Designing an antibody Fv against dihydroneopterin triphosphate diphosphatase

How can one binder suit a surface that mixes aromatic and aliphatic side chains with charges and exposed backbone? Covering nonpolar groups is generally rewarding, but any polar group buried alongside them needs a partner to replace the water it loses. This is the problem posed by our target, dihydroneopterin triphosphate diphosphatase. All structures and binding outcomes here come from computation, not measurement.

Target sequence: MSTEPRVGTALIITKNNRVLLMKRKSPHGEGTWSTPGGHLDFGESPEDCAVREAREEVGVQASDVKFRAITNDIFASTGKHYLTIWMETIRFSGEPTINALDEVAAIGWFDWSELPQPLFLPFQNLLAGKCYPLSKEP

Starting Fv: VH: QVQLQQPGAELVKPGASVKLSCKASGYTFTSNAINWVKQRPGQGLEWIGNVFPRNGDTNYNEKFKNKATLTVDTSSSTAYMQLSSLTSDDSAFYYCVRNEGSKKAYWGQGTLVTVSA VL: EIVMTQAAPSVPVTPGESVSISCRSSKSLLLGFLGVFLNWFLQRPGQSPQLLIYRVSNRASGVPDRFSGSGSETAFTLRTSRVEAEDVGVYYCMQIILSFATFGSGTKLELK

A model of the two together, with the target as the first chain:
């Protein structure tokens, strides 16, 4: 049995000081809210993964994607361990829609002070500053 | 212009329930949460909870979880708070509040609830 | 749960005096890379609260430049220079993190 950490990406898309979030439908984090994201495929860059997952899940074409942070996410209930590469952009085209009906239960734009609950664990870790680099400078 | 309209007063009896309204105008009602705040006369502000008009999701201050029920009617752009099992401790002003990110806050004028036998 | 404490229930002042009002939180109000989420409100007699300062140090629109805010992750100060009669009222700090809000107990600014 492999004990390797898995790698995923998450894409922070902002517009007018709001973040695009989706409600997860899969067994992993079902019913929790996070950005679009998913597994990093073999040979895929984090930028390409973030763009692909955003298109597949919420139907937007993101561009100018930049690195934000890495969270070390240990899911006690499932025993899973992920490194999540957080990417960000303010540039995208298309209207957000539920594009992967088997993965996304809902979507929306949310103010950072009024996020929906509950949040997916990696997103909780990011917002708690439990991330790399460890600097807290805004 | 953003406005949150609340009735001025409600007189209710102990043990009863009351449903307070907050009618929003001047913005897309589903774009922001509606928060509710309690203030007893001469006292401080207490956050009760909020409701997201898009889907009806709520968050409650634990102190008020069994006292207040927050709902919305998107067809009339109105948020509601029902207060149950009223006692004199529930006599207060109740405000609805819409935040626009961090930069702005829009307050209703408040409804004075008086619980009296 | 985050508890917001304003140790001074009132502060008497003379017109033209500078005054500071303190607020402390029981937990850090830092929201990751987004910064610190602490606001200040003024409630004048008979009125709804008015936003003065958002995110520690930013004045809301229309707020005079004699008001300023500062602070760290858990300790915050609202300052007003050259107090005027219109500044009378109760000042509340407020945190709002992850859609949960908590007000401080309030500090009443009174003219002597």
């Amino acid at each position: 049995m492999s004990t390797e950490p898995r790698v995923g990406t998450a894409l922070i898309i902002t517009k007018n000081n709001r973040v695009l979030l989706m409600k997860r439908k899969s067994p992993h984090g079902e019913g929790t809210w996070s950005t679009p994201g998913g597994h990093l495929d073999f040979g895929e860059s984090p930028e390409d993964c973030a763009v692909r997952e955003a298109r597949e899940e919420v139907g937007v074409q993101a561009s100018d994607v930049k690195f934000r942070a890495i969270t070390n996410d240990i899911f006690a209930s499932t025993g899973k361990h992920y490194l999540t590469i957080w990417m960000e952009t303010i540039r995208f085209s298309g209207e957000p829609t539920i594009n992967a009906l088997d993965e996304v239960a809902a979507i929306g734009w949310f103010d950072w002070s009024e996020l929906p609950q509950p949040l997916f664990l990696p997103f909780q870790n990011l917002l708690a500053g439990k991330c790399y680099p460890l600097s807290k400078e805004p | 212009q953003v406005q949150l309209q609340q009735p001025g007063a409600e007189l209710v009896k102990p043990g009863a329930s009351v449903k307070l309204s907050c009618k929003a105008s001047g913005y897309t009602f589903t774009s922001n949460a509606i928060n509710w705040v309690k203030q007893r006369p001469g006292q401080g502000l207490e956050w009760i909870g909020n409701v997201f008009p898009r889907n009806g999701d709520t968050n409650y201050n634990e102190k008020f979880k069994n006292k207040a029920t927050l709902t919305v009617d998107t067809s009339s752009s109105t948020a509601y708070m029902q207060l149950s099992s009223l006692t004199s401790d529930d006599s207060a002003f109740y405000y609805c509040v819409r935040n626009e990110g961090s930069k702005k806050a829009y307050w209703g004028q408040g409804t004075l609830v008086t619980v009296s036998a | 749960e985050i508890v917001m404490t304003q140790a001074a229930p009132s502060v008497p002042v003379t017109p033209g005096e500078s005054v500071s009002i303190s607020c402390r939180s029981s937990k850090s109000l830092l929201l990751g890379f987004l910064g610190v989420f602490l606001n200040w409100f003024l409630q004048r007699p008979g009125q709804s609260p008015q936003l003065l300062i958002y995110r520690v140090s930013n004045r809301a629109s229309g707020v005079p430049d004699r008001f300023s805010g500062s602070g760290s992750e858990t300790a915050f100060t609202l300052r007003t220079s050259r107090v005027e009669a219109e500044d009378v009222g109760v000042y509340y700090c407020m945190q709002i993190i992850l859609s949960f809000a908590t007000f401080g107990s309030g500090t009443k600014l009174e003219l002597k």

Numbering runs sequentially along each chain, with no antibody scheme. Binder residues are marked heavy or light, and all others belong to the target. Each mutant is compared with the parent sequence, the best design so far.

1. Problem: What does heavy p.Asn55Phe do in CDR-H2? Solution: Predicted binding is improved, and the mutant becomes the parent sequence. The asparagine only grazes Trp33, whereas the phenyl ring lies against Trp33, Ala106 and Phe110. Covering this nonpolar patch of strand residues probably explains the gain. Light Ser99 also acquires a hydrogen bond to the Leu115 backbone.

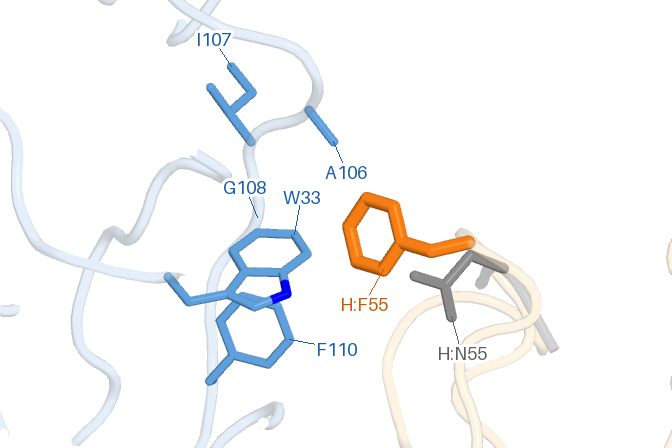
Heavy p.Asn55Phe near Trp33, Ala106 and Phe110, with the old side chain gray, the new one orange and target residues blue. The close-ups each come from a single predicted structure, whose polar contacts are dashed; some don't hold up in repeat predictions, and the text doesn't count them.

2. Problem: How does heavy p.Glu100Tyr in CDR-H3 fare with light p.Leu34Arg in CDR-L1? Solution: The predicted effect is negative. The tyrosine trades a marginal contact with Asp111 for one with Glu114, while the arginine keeps the leucine's contact with Trp112 and hydrogen-bonds to Asn17. However, heavy Asn99 loses its bond to Glu114, and heavy Gly101 its backbone bond to Asp111. These losses may outweigh the new bond.

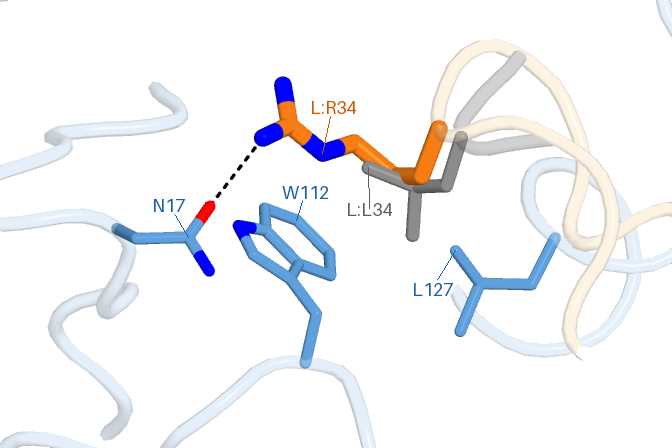
Light p.Leu34Arg with Asn17, Trp112 and Leu127.

3. Problem: What follows from heavy p.Asn99Tyr in CDR-H3 plus light p.Phe33Leu in CDR-L1? Solution: The mutant is far inferior by the score. The tyrosine touches Glu114 without the asparagine's hydrogen bond. The leucine retains only Arg68, where the larger ring also reaches Ile12 and Leu126. Either loss could be responsible.

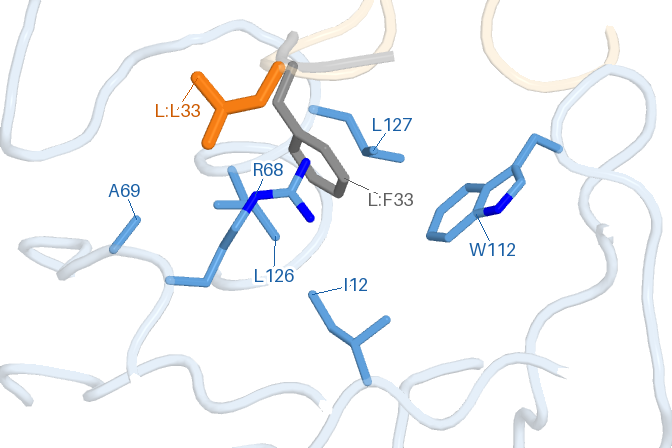
Light p.Phe33Leu with Ile12, Arg68, Trp112 and Leu126.

4. Problem: Does light p.Leu98Val in CDR-L3 make a difference? Solution: Predicted binding is essentially unchanged, so the parent sequence stays. Valine preserves the backbone hydrogen bond to Gln117 and adds a contact with Leu119. A bond made by the main chain can survive a change of side chain.

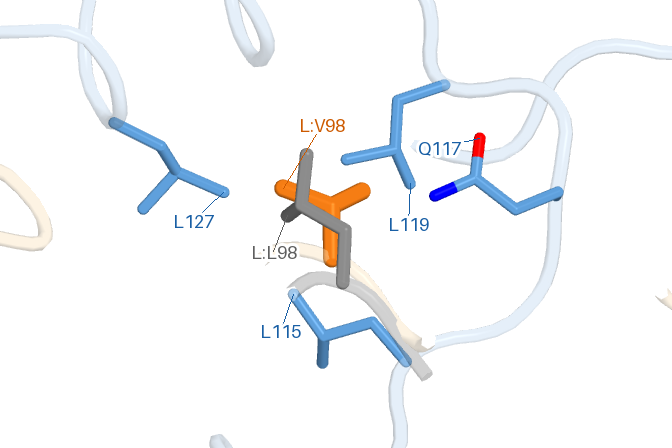
Light p.Leu98Val with Leu115, Gln117, Leu119 and Leu127.

5. Problem: And light p.Leu98Met at the same position? Solution: The predicted effect is neutral. The flexible methionine keeps the Gln117 bond and reaches both Leu119 and Leu127. This position seems to accept several nonpolar shapes without rewarding extra contact.

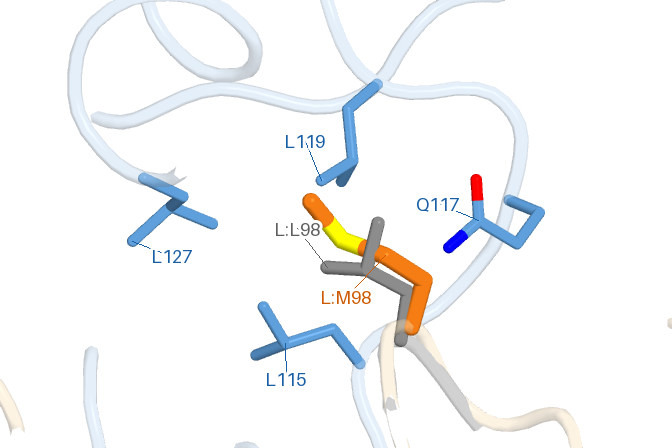
Light p.Leu98Met with Leu115, Gln117, Leu119 and Leu127.

6. Problem: What happens when heavy p.Asn99Ile and p.Glu100Asn in CDR-H3 join light p.Leu31Tyr in CDR-L1? Solution: The combination is computed to be strongly unfavorable. The isoleucine side chain cannot hydrogen-bond to Glu114, and heavy Asn35 loses its bond there too. Heavy Gly101 switches from Asp111 to Ser113, and heavy Phe55 leaves Phe110. The new asparagine rests against Glu114 and the tyrosine extends from Leu127 to Ala128, but neither apparently makes up for the lost bonds.

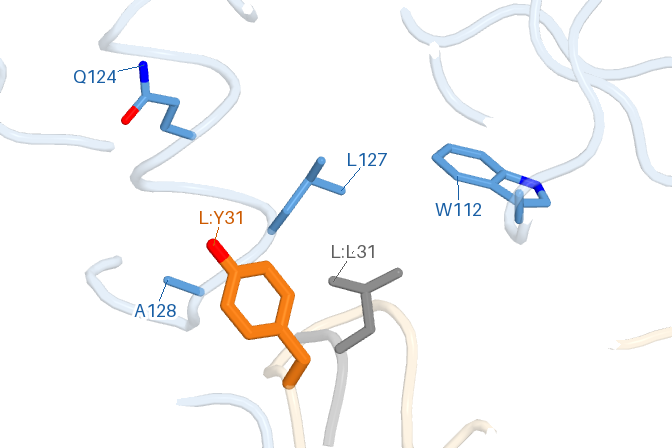
Light p.Leu31Tyr with Trp112, Gln124, Leu127 and Ala128.

7. Problem: Where do heavy p.Asn32Gln in CDR-H1 and light p.Ser99Asp in CDR-L3 lead? Solution: Predicted binding is greatly reduced. The glutamine, like the asparagine, hardly meets the target. The aspartate gives up the serine's contact with Glu114 and its bond to the Leu115 backbone, merely brushing Gln117. Repulsion from Glu114 is a plausible cause, though this edit is not tested alone.

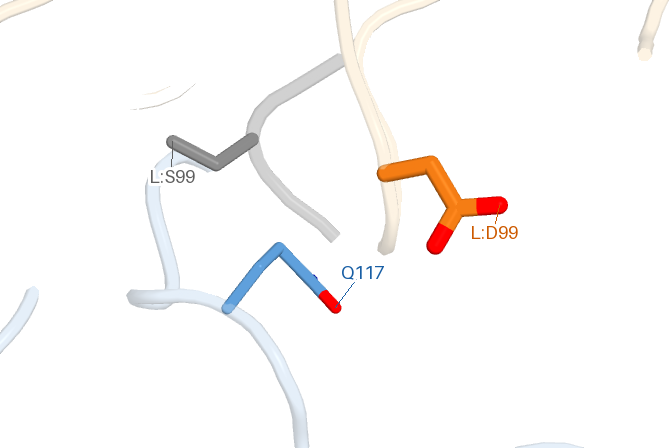
Light p.Ser99Asp near Gln117, with the old binder laid onto the new pose.

8. Problem: What comes of heavy p.Asn32Tyr in CDR-H1 with light p.Phe100Pro in CDR-L3? Solution: The mutant is level with the parent sequence by the score and is not kept. Tyrosine turns a glancing contact with Arg18 into real packing, while proline loses the phenylalanine's contact with Gln117. Light Leu98 also loses its Gln117 bond, and light Phe37 and light Ser99 shed contacts. A gain and a loss may be cancelling.

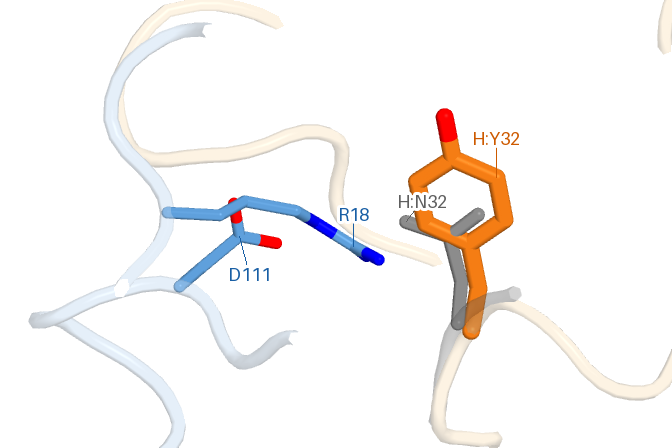
Heavy p.Asn32Tyr with Arg18 and Asp111.

9. Problem: What is the effect of light p.Phe37Gln in CDR-L1? Solution: This edit is computed to be unfavorable. The phenylalanine rests on Trp112 and Ser113, whereas glutamine finds no lasting contact, and light Ile96 also parts from Ser113. A flexible amide seems a poor substitute for a ring against this loop.

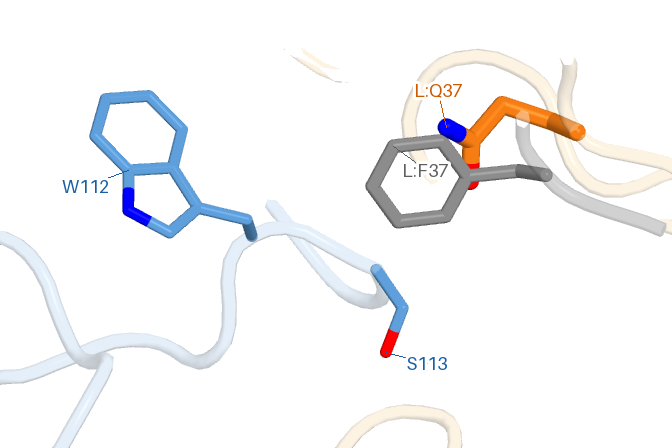
Light p.Phe37Gln with Trp112 and Ser113.

10. Problem: How do heavy p.Arg54Glu and p.Asn59Asp in CDR-H2 combine with light p.Phe33Arg in CDR-L1? Solution: The predicted effect is strongly negative. In the parent sequence, these positions respectively graze Ile107, meet Gln117, and cover Ile12, Arg68 and Leu126. The mutant cannot be placed reliably, so its contacts are unknown. Putting an arginine near Arg68 may be costly, but all three edits alter charge.

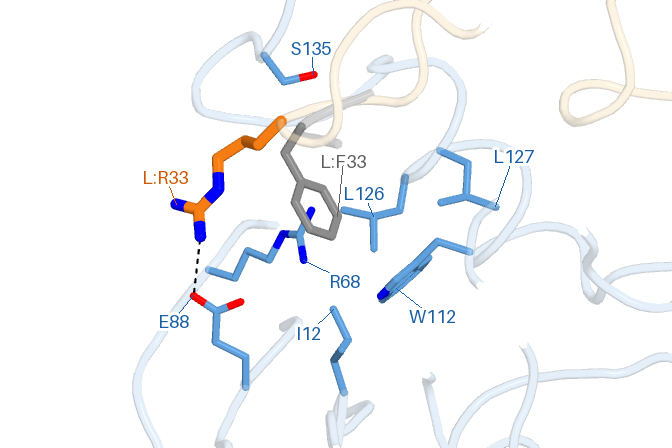
Light p.Phe33Arg with Ile12, Arg68, Glu88, Trp112 and Leu126.

11. Problem: What does heavy p.Phe52Ser bring to CDR-H2? Solution: Predicted binding is reduced. The ring spans Phe110, Glu114 and Pro116, and serine holds none of them. Heavy Ala33 gains a backbone bond to Glu114, but heavy Asn35 and heavy Asn99 lose theirs, and heavy Asn59 leaves Gln117. The ring may therefore both cover the target and support nearby polar contacts.

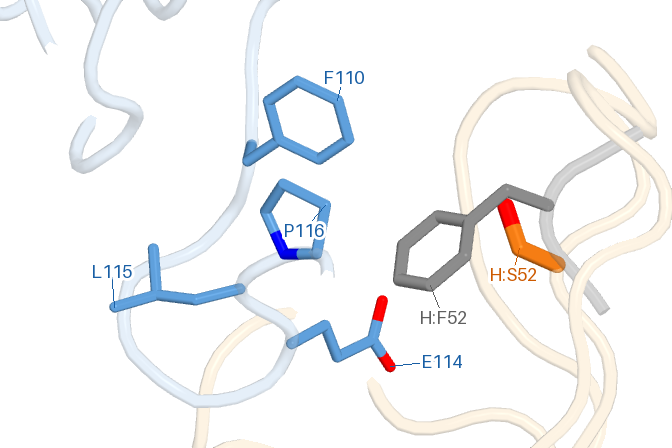
Heavy p.Phe52Ser with Phe110, Glu114, Leu115 and Pro116.

12. Problem: How do heavy p.Ala33Lys in CDR-H1 and light p.Phe37Trp in CDR-L1 perform together? Solution: By the score, the pair is far inferior. Tryptophan keeps the contacts with Trp112 and Ser113. Where alanine only skims Glu114, lysine presses against it and bonds to the Leu115 backbone, without a salt bridge. Heavy Asn32 and heavy Gly101 gain bonds, but heavy Asn35 loses its Glu114 bond and heavy Phe52 leaves Glu114 and Pro116. Crowding by the lysine is one possible explanation.

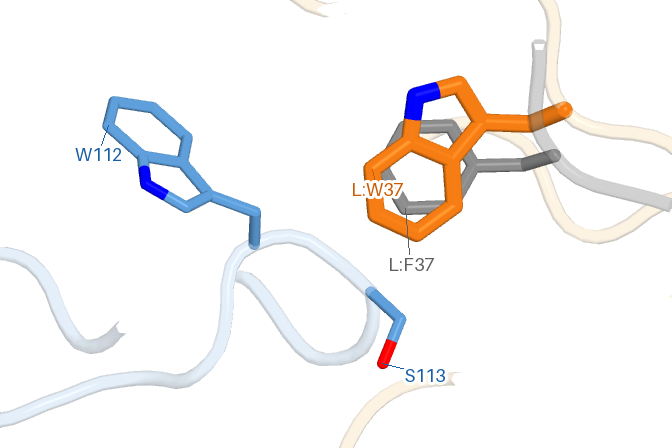
Light p.Phe37Trp with Trp112 and Ser113.

13. Problem: What if heavy p.Asn32Tyr is paired with light p.Ile97Thr in CDR-L3? Solution: The predicted effect is positive, and both edits enter the parent sequence. Tyrosine again lies against Arg18, a pairing that suits an aromatic face and a positive charge. Neither isoleucine nor threonine steadily touches the target, yet light Phe33 gains contact with Leu127 and light Ser99 with Leu115. The threonine may act indirectly, so the tyrosine cannot take sole credit.

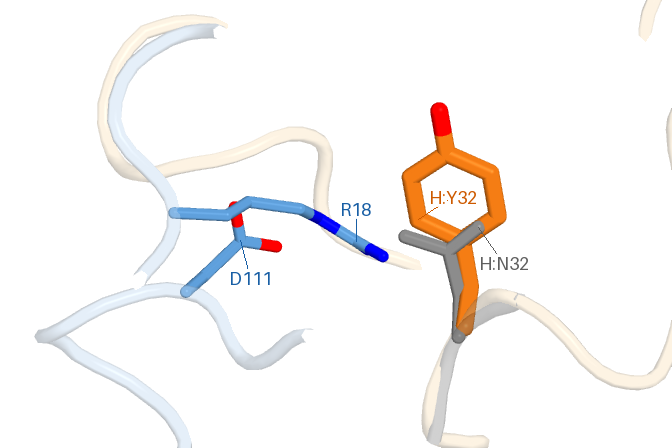
Heavy p.Asn32Tyr beside Arg18 and Asp111.

14. Problem: What results from heavy p.Phe52Tyr in CDR-H2 with light p.Ser99Asn in CDR-L3? Solution: The mutant is inferior by the score. Tyrosine stays on Phe110 and Pro116, replacing packing on Glu114 and Leu115 with hydrogen bonds to their backbone. Asparagine reproduces the serine's contacts. The contacts do not explain the decline, although burying extra polar groups can cost more than their bonds repay.

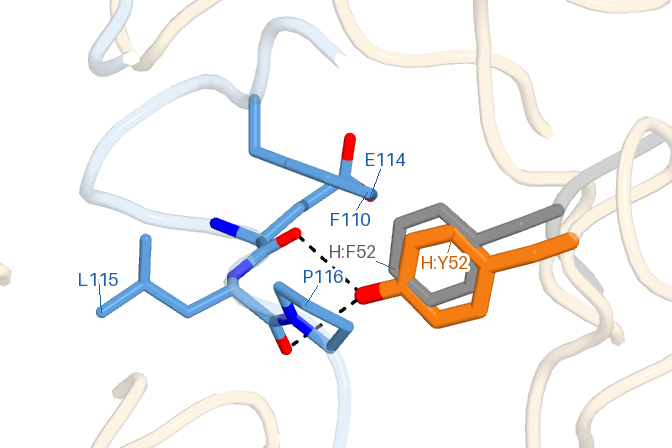
Heavy p.Phe52Tyr with Phe110, Glu114, Leu115 and Pro116.

15. Problem: Does light p.Gly32Ser in CDR-L1 change anything? Solution: Predicted binding is about the same, and glycine is retained. Serine preserves the backbone-to-backbone bond with helical Leu127, packs against that residue and adds a bond to the Leu126 backbone. The new bond may simply replace one made with water.

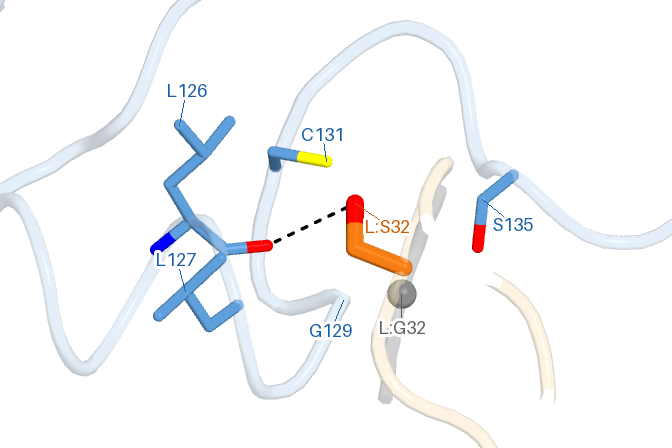
Light p.Gly32Ser with Leu126, Leu127 and Gly129.

16. Problem: How does heavy p.Asn99Gln behave in CDR-H3? Solution: Its predicted effect is negative. Glutamine offers the same amide one carbon farther out, yet scarcely reaches Glu114 and loses the hydrogen bond. Tyrosine and isoleucine also lose it, suggesting that this position needs the right geometry as well as a donor.

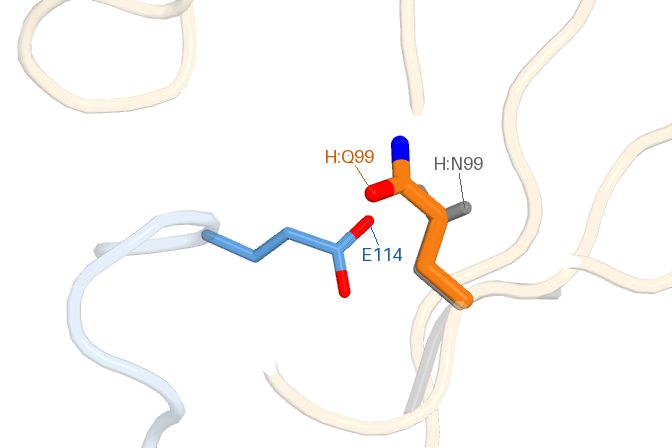
Heavy p.Asn99Gln with Glu114.

17. Problem: What do heavy p.Ile34Met in CDR-H1 and light p.Leu98Val and p.Ala101Lys in CDR-L3 do together? Solution: They are computed to be favorable, and all three are kept. Lysine forms a salt bridge with Glu114, where alanine has no stable contact. Valine exchanges the leucine's Gln117 bond for backbone bonds with Glu114 and Leu115, and packs on Leu115 and Leu127. Light Ser99 trades packing on Glu114 and Leu115 for a bond to Gln117, and light Phe33 leaves Leu127. Methionine, like isoleucine, has no persistent target contact. The salt bridge is an appealing explanation, since valine alone is neutral in mutant 4, but the lysine is never isolated.

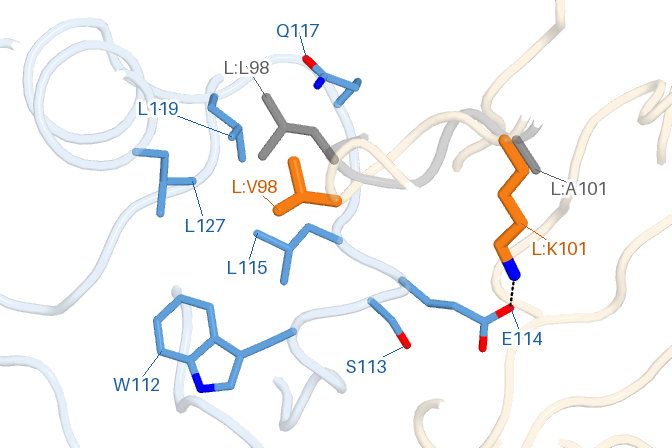
Light p.Leu98Val and p.Ala101Lys with Glu114, Leu115, Gln117 and Leu127.

Mutant 17 is the best design overall, far superior to the start by the score and with a confidently modelled interface. It carries heavy p.Asn32Tyr, p.Ile34Met and p.Asn55Phe, and light p.Ile97Thr, p.Leu98Val and p.Ala101Lys.

Final Fv: VH: QVQLQQPGAELVKPGASVKLSCKASGYTFTSYAMNWVKQRPGQGLEWIGNVFPRFGDTNYNEKFKNKATLTVDTSSSTAYMQLSSLTSDDSAFYYCVRNEGSKKAYWGQGTLVTVSA VL: EIVMTQAAPSVPVTPGESVSISCRSSKSLLLGFLGVFLNWFLQRPGQSPQLLIYRVSNRASGVPDRFSGSGSETAFTLRTSRVEAEDVGVYYCMQITVSFKTFGSGTKLELK

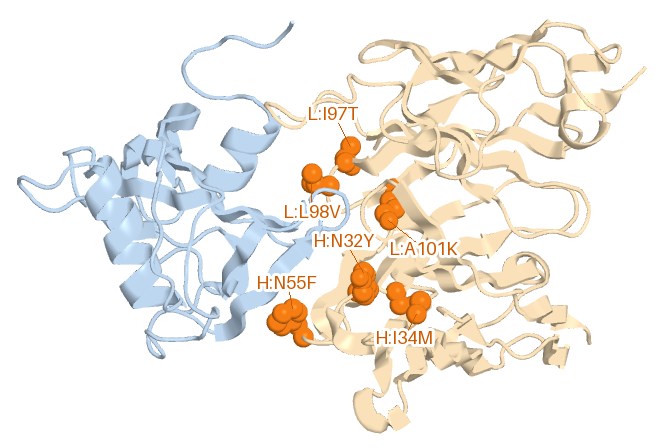
The final complex, with the target pale blue, the binder pale orange and side chains that differ from the start as orange spheres.

What, then, does this target want? The predictions favor surrounding Glu114 with well-placed partners: the short amides of heavy Asn35 and heavy Asn99, and probably the positive charge of light Lys101. They favor rings on the neighboring surface, with heavy Phe55 on Trp33 and Phe110, heavy Phe52 on Phe110 and Pro116, light Phe37 on Trp112, and probably light Phe33 on Ile12, Arg68 and Leu126. Light positions 32 and 98 bond through their backbones and tolerate the modest changes tried, while a small, neutral serine suits light position 99.

The predictions disfavor replacing heavy Asn99, or exchanging heavy Phe52 or light Phe37 for a nonaromatic polar residue. With less certainty, they also disfavor an acid at light position 99 and bulk at heavy position 33. Extra contacts alone bring no reliable predicted gain, especially when they come at the expense of the bonds to Glu114.